Tuning a nanobody against Fusobacterium thiamine diphosphokinase

Thiamine diphosphokinase converts vitamin B1 into the cofactor thiamine diphosphate, and the Fusobacterium enzyme was the target here. The binding site spanned helices and neighboring loops, mixing hydrophobic side chains with acidic and other polar ones.

The target sequence: MKRAYLFLNGELRGSQNFYQNLLQEKQGDIFCVDGGSRHLQSLGITPKELWGDLDSTSPILRVEWEKQGCQVFQFPIEKDFTDFELLLQSLEQRSYEEWIVIGGLGGDTDHLLSNLYLCIQYPKIQFLSEEESIFLSPSHYLFQNLQGHKVSFIPFSNSILSLSLKGFQYNLSSYHLQQGETLCHGNTIVKEKAEITFENGLLLVVLKNKKLISK

The starting binder, a 122-residue nanobody: QLQLVESGGGLVQPGGSLRLSCAASGFTIYESQMAWVRQPHGKGLEYIATIFPYMDYDWYSDSVKGRFTISRDNAKNTLYLQMNSLKPEDTAMYYCAKTKGGIGRGRRILYKGQGTQVTVSS

This is the structural model for those sequences.
């Protein structure tokens, strides 16, 4: 599986050990956007590419990363696209199967909302922290070995047609979920295999990565 | 204040070539997502080629891939479409457009020129 990690400037949420173990166990190419450089510097990782303006990464760090083979893409501060959007446009032309965004959660609310809406244009995006994962679900998706994890399903389109949930505390069978409904918030995975199916729509999944403690 | 002016259309034989130009003013094409779109008579718009801001990446629809080439001259602020091996099916009004959004989802036209007619017939 060809995997891209995209480091943004937001909060990393969680321990450095989590991210170091993640990158060791699930290897991929590492891309840095703007101030995401502070996270990669702290982790001791040189990205494959740095995307940003002159204000985002120190000149000393940029030179050191270039010496280690990092390719740098510089853009004006004032432009029609964010540096993150420019990277996403480039990745759409590449063969990565997974786009994992680190540091895209937390920080300013407007940046969080803007980042989440990019999933509509770029459905391969998965936001990942130690605390949670956020992504648009494929029309058939299987959770494995996540019993006790909290999960919410949020419509990002006018409707979700024929939504079925199996293996959760609250199951659904061919339900037509409308945007603005909160019916699917706050569910829990209860089976070893838990399954999402639907015919059409954009379904956002918010998965808590920490297990609920059983009574 | 924004303008896109297409030129270079005309009548051409099947198998022939044409080069379309689009002069842009009021914004910088190098910093923009730019596209060629076409509209056959009585039909809807079709995206046929896209060039991305700052980058040497191009996208082509399956209908034109391998025959058409999108390019730009940043000094002249001009977008080009080189059309080779033209077919009668390529007959359409061709528009230069400033666009936004992903290729697979949410792409939309922000500004479109008046168009230039390309007619391919023997």
């Amino acid at each position: 599986m060809k995997r891209a990690y995209l480091f943004l400037n937001g909060e990393l949420r969680g321990s450095q050990n989590f991210y170091q173990n993640l990158l060791q166990e699930k290897q991929g190419d590492i891309f840095c956007v703007d101030g995401g450089s502070r996270h990669l510097q702290s982790l001791g990782i040189t990205p494959k590419e740095l995307w940003g303006d002159l204000d985002s990464t120190s000149p000393i760090l940029r030179v050191e990363w270039e010496k280690q083979g990092c390719q740098v893409f510089q853009f004006p501060i004032e432009k029609d696209f964010t540096d993150f959007e420019l990277l996403l446009q480039s990745l759409e032309q590449r063969s990565y199967e997974e786009w994992i965004v680190i540091g895209g959660l937390g920080g300013d609310t407007d940046h969080l909302l803007s980042n989440l809406y990019l999933c509509i244009q770029y459905p391969k995006i998965q936001f990942l922290s130690e605390e949670e994962s956020i992504f648009l679900s494929p029309s058939h998706y299987l959770f494995q070995n996540l019993q006790g994890h909290k999960v919410s399903f949020i419509p990002f389109s006018n409707s979700i047609l024929s939504l079925s949930l199996k293996g959760f505390q609250y199951n659904l069978s061919s339900y037509h979920l409308q945007q603005g409904e909160t019916l699917c918030h706050g569910n829990t995975i209860v089976k070893e295999k838990a399954e999402i199916t639907f015919e059409n729509g954009l379904l956002l999944v918010v998965l808590k990565n920490k297990k609920l403690i059983s009574k | 204040q924004l303008q896109l002016v297409e030129s270079g259309g005309g009548l051409v034989q099947p198998g022939g070539s044409l080069r379309l130009s689009c002069a842009a003013s009021g914004f910088t094409i190098y910093e923009s997502q730019m596209a060629w779109v076409r509209q056959p008579h009585g039909k809807g718009l079709e995206y046929i080629a896209t060039i991305f801001p700052y980058m040497d990446y191009d996208w082509y629809s399956d209908s034109v891939k391998g025959r058409f080439t999108i390019s730009r001259d940043n000094a002249k602020n001009t977008l080009y479409l080189q059309m080779n091996s033209l077919k009668p099916e390529d007959t359409a009004m061709y528009y230069c457009a400033k666009t936004k959004g992903g290729i697979g989802r949410g792409r939309r036209i922000l500004y479109k020129g008046q168009g230039t007619q390309v007619t391919v017939s023997s």

Numbering runs sequentially along each chain and follows no antibody scheme. Every structure and binding change below was computed, and none was measured.

In the starting model, binder residues Phe52 through Met55, along with Tyr57, lay across a target surface that included Trp51, Phe75, Leu86 and Gln89. A second stretch of the binder, Lys98 through Arg105, reached the target's Asp80, Phe81, Glu92 and Gln121. Each mutant was built on and compared with the template, meaning the best design up to that point.

The Y54H mutant was predicted to bind more weakly than the starting template. The binder's Tyr54 had rested against the target's Phe75, Pro76 and Leu86, whereas the histidine version could not be placed reliably. A smaller, more polar ring probably made a poorer partner for that hydrophobic cluster.

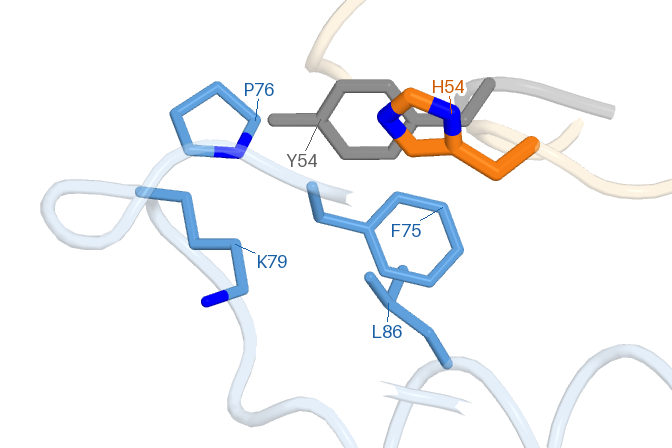
Y54H laid onto the template's pose, with the old side chain gray, the new one orange, and target residues Phe75, Pro76, Lys79 and Leu86 blue. The close-ups each come from a single predicted structure, whose polar contacts are dashed; the text follows the consensus of the predictions, so the two can differ.

In silico, Y54H/G104S lowered affinity for the target. It paired the same histidine with a serine at binder position 104, where glycine had made a backbone hydrogen bond to the target's Glu92. No dependable pose emerged, and because Y54H was unfavorable alone, the serine's own effect stayed unclear.

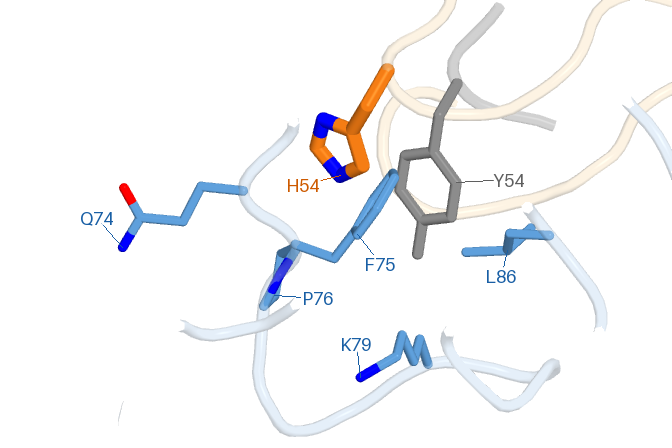
The Y54H substitution of Y54H/G104S, near target residues Phe75, Pro76 and Leu86.

The takeaway for G102K was that predicted binding deteriorated. The binder's Gly102 had formed a backbone hydrogen bond with the target's Gln121. Lysine may have been too long for so close an approach, although the mutant complex was too uncertain to show a clash.

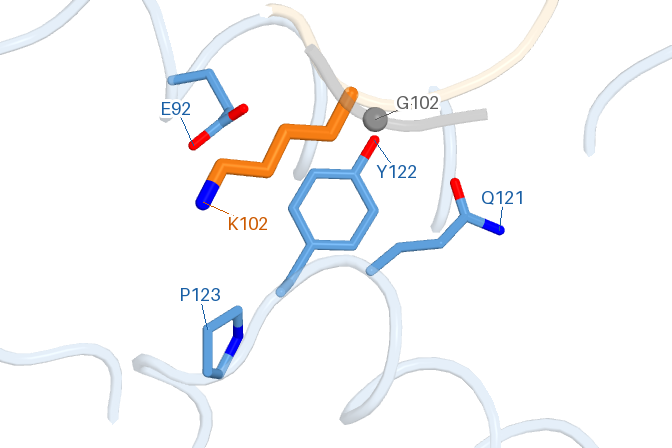
G102K beside target residues Glu92, Gln121, Tyr122 and Pro123.

Modelled binding after E31G was better than the template's. The binder's Glu31 had only grazed the target's Pro76, Asp80 and Phe81, and glycine stayed in faint contact with the last two. Elsewhere, the binder's Arg105 picked up packing against the target's Pro123. Removing bulk, along with a negative charge near Asp80, plausibly eased the fit. This mutant became the template.

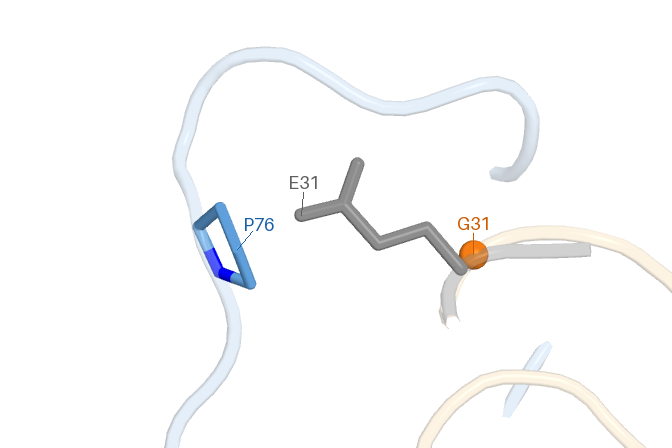
E31G next to target residue Pro76.

Swapping in Q33S/F52S left the nanobody a far weaker binder in the prediction, with no trustworthy pose. Its Gln33 had hydrogen-bonded to the target's Gln89, while its Phe52 lay against Gln89 and Gln93 on the same helix. Two short serines probably could not reach as far, but their effects could not be separated.

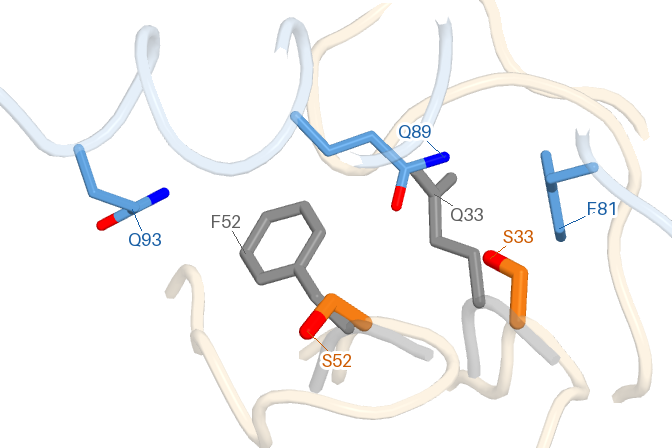
Q33S/F52S with target residues Phe81, Gln89 and Gln93.

Set against the template, G31Y was predicted to bind far more weakly. Glycine at binder position 31 had just brushed the target's Asp80 and Phe81, and with tyrosine the placement became uncertain. Since glycine outranked both glutamate and the uncharged tyrosine, limited room or a need for flexibility seemed a better explanation than charge alone.

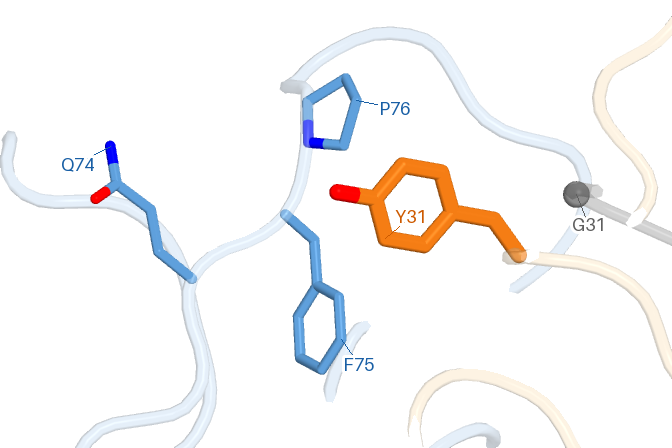
G31Y near target residues Gln74, Phe75 and Pro76.

By computation, P53A/R105T sharply lowered affinity. The binder's Pro53 had nestled among the target's Phe81, Leu86 and Gln89, and its Arg105 had leaned on the target's Pro123 and Leu202. Both replacements were smaller and may have given up packing, though there was no reliable structure to confirm it and either could have been responsible.

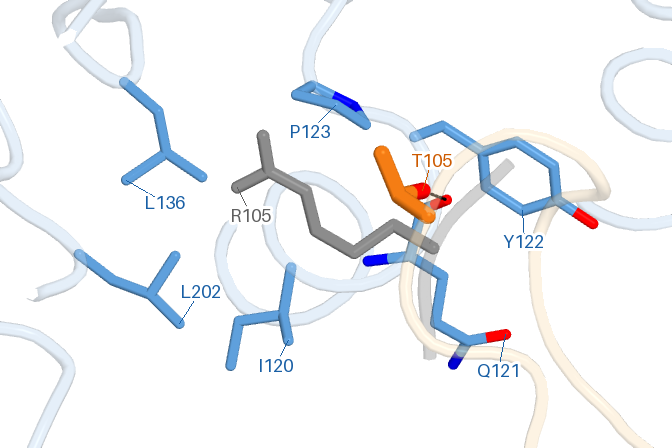
The R105T substitution of P53A/R105T, with target residues including Gln121, Pro123 and Leu202.

For I103L, the upshot was a decline in predicted binding. Leucine kept both the backbone hydrogen bond and the packing that the binder's Ile103 had made with the target's Glu92, so the local contacts did not explain the result. Farther away, the binder's Met55 lost its contact with the target's Ser90.

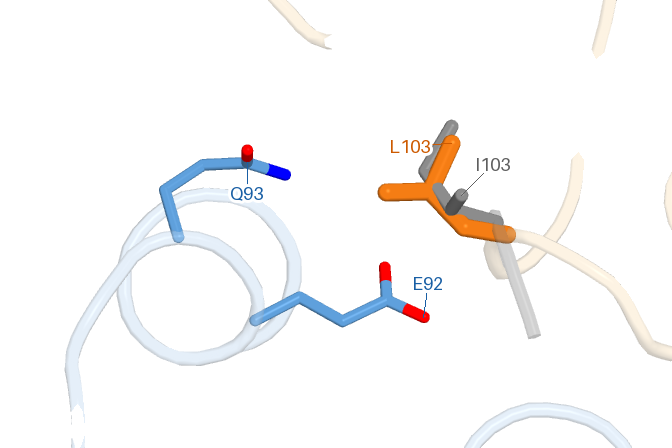
I103L beside target residues Glu92 and Gln93.

Binding after M55I was computed to be far worse than the template's. The binder's Met55 had touched the target's Trp51, Leu86 and Ser90, and the mutant found no convincing position. Isoleucine is also hydrophobic, so shape was the likely problem: it branches near the backbone, while methionine is long and flexible.

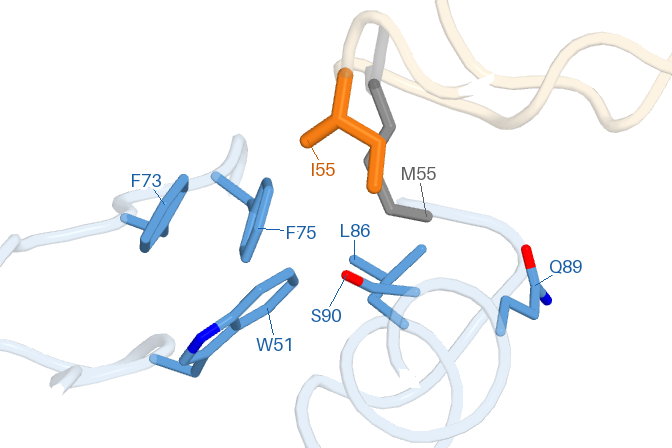
M55I among target residues including Trp51, Phe75, Leu86 and Ser90.

Introducing G104P made the nanobody a much weaker predicted binder and left its pose in doubt. Its Gly104 had made a backbone hydrogen bond to the target's Glu92. Proline lacks an amide hydrogen and restricts the backbone, either of which could have disrupted that bond.

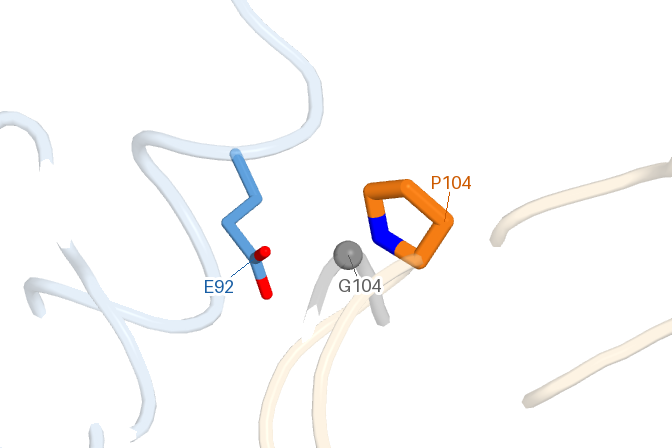
G104P next to target residue Glu92.

The F52I mutant and the template were predicted to bind about equally. The binder's Phe52 had covered the target's Gln89 and Gln93, while isoleucine kept only Gln89. Packing also lapsed between binder Met55 and target Ser90, and between binder Ile103 and target Glu92. An aromatic ring thus appeared dispensable here, but with no gain, the template kept phenylalanine.

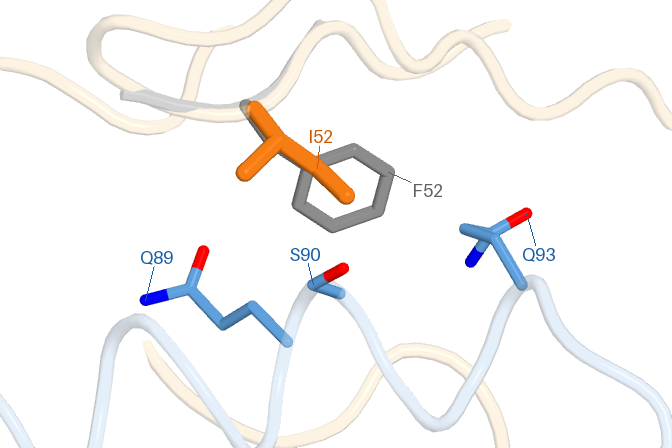
F52I with target residues Gln89, Ser90 and Gln93.

In silico, K100R greatly raised affinity. The binder's Lys100 had simply rested on the target's Phe81. Arginine kept that contact and added a hydrogen bond to the backbone of the target's Asp80, plus a salt bridge to its Glu85. Both side chains are positive, so the gain probably came from arginine's broad guanidinium group, which can engage several partners at once. This mutant became the template, with E31G retained.

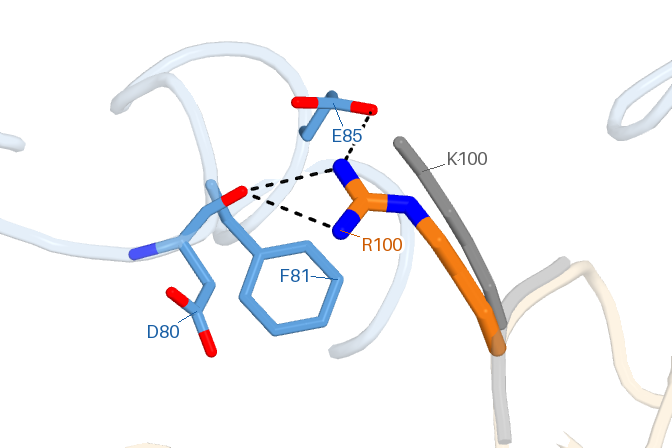
K100R with target residues Asp80, Phe81 and Glu85.

The verdict on Y54E was that predicted binding deteriorated badly. The binder's Tyr54 had been sitting against the target's Phe75, Pro76, Lys79 and Leu86, and glutamate yielded no credible complex. Together with Y54H, this suggested that covering hydrophobic surface mattered more than offering a charge to Lys79.

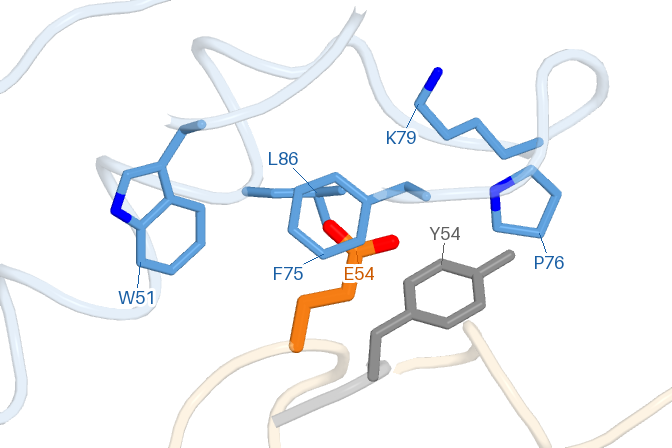
Y54E laid onto the template's pose, near target residues Trp51, Phe75, Pro76, Lys79 and Leu86.

After F52N/I103H, modelled binding was far worse than the template's. The binder's Asn52 only skimmed the target's Gln89 and Gln93, where phenylalanine had packed. Its His103 kept the backbone hydrogen bond to the target's Glu92 but lost isoleucine's packing. Binder Gln33 also lost its hydrogen bond to Gln89, and binder Arg105 its contact with the target's Ile120. Thinner packing at both substituted positions was a plausible cause.

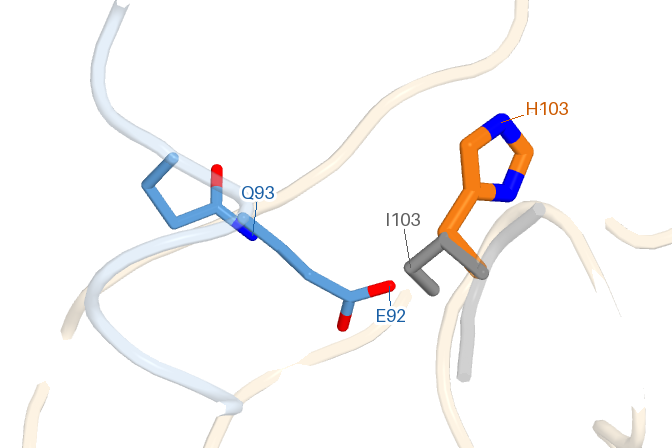
The I103H substitution of F52N/I103H, beside target residues Glu92 and Gln93.

Swapping in F52I/G102P gave a weaker predicted binder. Its Ile52 met the target's Gln89 and Ser90, and its Pro102 pressed against the target's Gln121 and Tyr122, which glycine had hardly reached. However, binder residues Met55, Ile103 and Arg105 lost packing with target residues Ser90, Glu92 and Ile120, respectively. As F52I had been neutral on an earlier template, the rigid proline was the likelier cause.

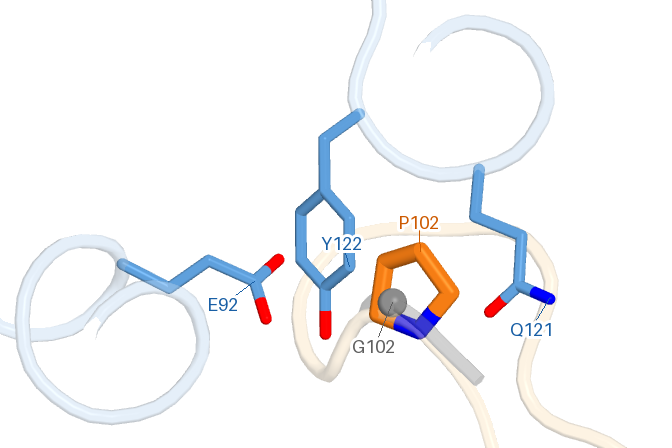
The G102P substitution of F52I/G102P, with target residues Glu92, Gln121 and Tyr122.

Compared with the template, Y57I/G102A was predicted to bind more tightly. The binder's Ile57 preserved tyrosine's packing on the target's Ser90 and Gln93 but gave up a hydrogen bond to Arg94. Where binder Gly102 had made only glancing contact, alanine formed a backbone hydrogen bond to the target's Gln121 and settled against both Gln121 and Tyr122.

Elsewhere, binder Trp59 gained contact with target Gln93, while binder Gln33, Met55 and Arg105 lost their respective links to target Gln89, Ser90 and Ile120. A snug fit for alanine's methyl group may have helped, but neither substitution was tested alone. Both were carried into the template.

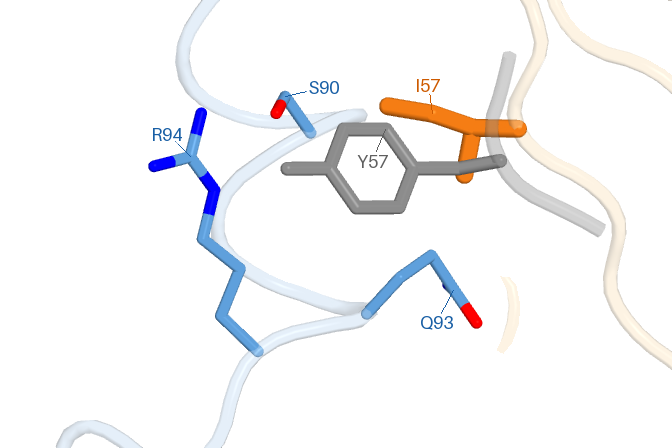
The Y57I substitution of Y57I/G102A, near target residues Ser90, Gln93 and Arg94.

Computationally, G101D lowered affinity by a wide margin. The binder's Gly101 had scarcely touched the target's Gln121 and Tyr122, so lost contacts offered little explanation, and the mutant's pose was unresolved. The loop may have needed glycine's flexibility or lacked room for a charged side chain.

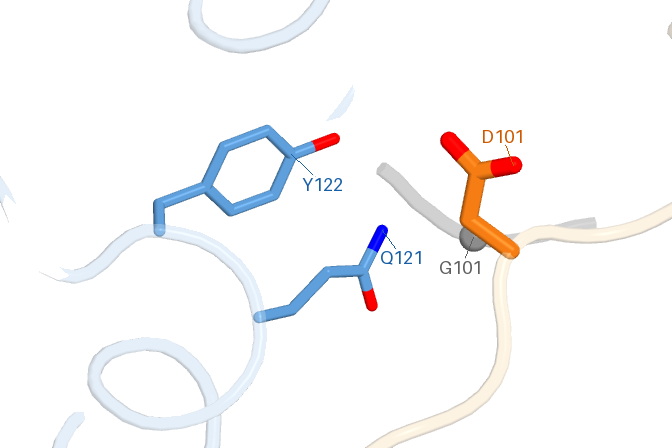
G101D beside target residues Gln121 and Tyr122.

The takeaway for G101S/A102M was a steep drop in predicted binding, with no well-defined complex. Both binder positions faced the target's Gln121 and Tyr122, with Gly101 in light contact and Ala102 providing packing and a backbone hydrogen bond. Crowding would fit the G101D and G102K results, although either substitution could have caused the loss.

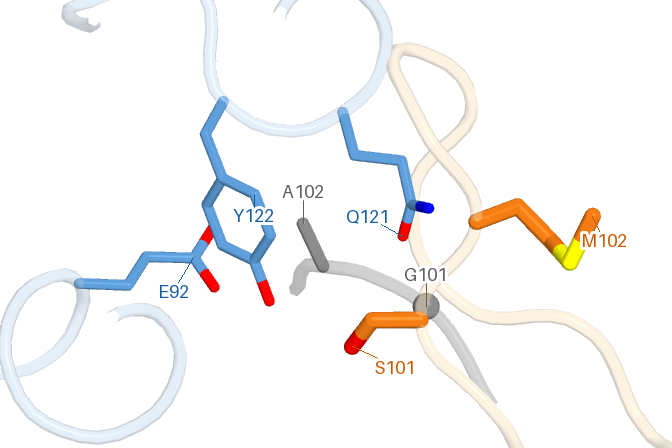
G101S/A102M laid onto the template's pose, with target residues Glu92, Gln121 and Tyr122.

The best design in the series was E31G/Y57I/K100R/G102A. It was predicted to bind far better than the starting nanobody, and its interface was modelled with confidence.

Its sequence: QLQLVESGGGLVQPGGSLRLSCAASGFTIYGSQMAWVRQPHGKGLEYIATIFPYMDIDWYSDSVKGRFTISRDNAKNTLYLQMNSLKPEDTAMYYCAKTRGAIGRGRRILYKGQGTQVTVSS

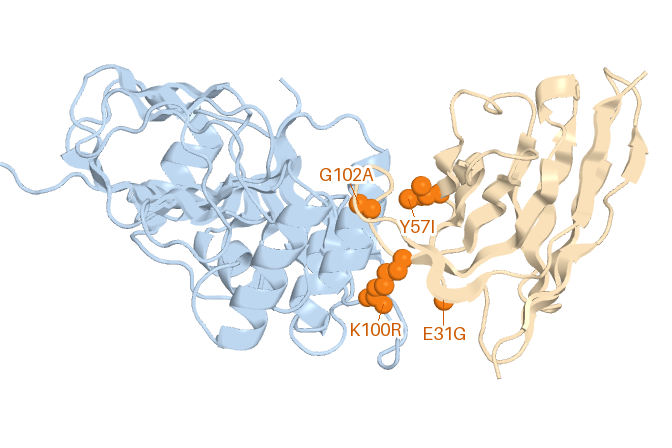
The whole final complex, with the target pale blue, the binder pale orange and the side chains that differ from the start as orange spheres.

On the target's hydrophobic patch, formed by Trp51, Phe75, Pro76, Phe81 and Leu86, the predictions favored keeping the binder's Pro53, a large aromatic ring at 54 and a flexible methionine at 55. Along the target helix bearing Gln89, Ser90 and Gln93, they favored hydrophobic cover, with phenylalanine or isoleucine at binder position 52, joined by Ile57 and Trp59 in the best design. The target's acidic Asp80 and Glu85 were met by the binder's Lys98 and Arg100, and that arginine gave the largest predicted gain.

Near the target's Glu92, Gln121 and Tyr122, the predictions favored a compact binder loop that hydrogen-bonded through backbone atoms: glycine at 101 and 104, alanine at 102 (tested only alongside Ile57) and isoleucine at 103, with Arg105 resting on Gln121. They also favored glycine at binder position 31. The changes they argued against were histidine or glutamate at 54, branching at 55, combinations that put a small polar residue at 52, and long side chains, acids or prolines in place of the loop's smallest residues.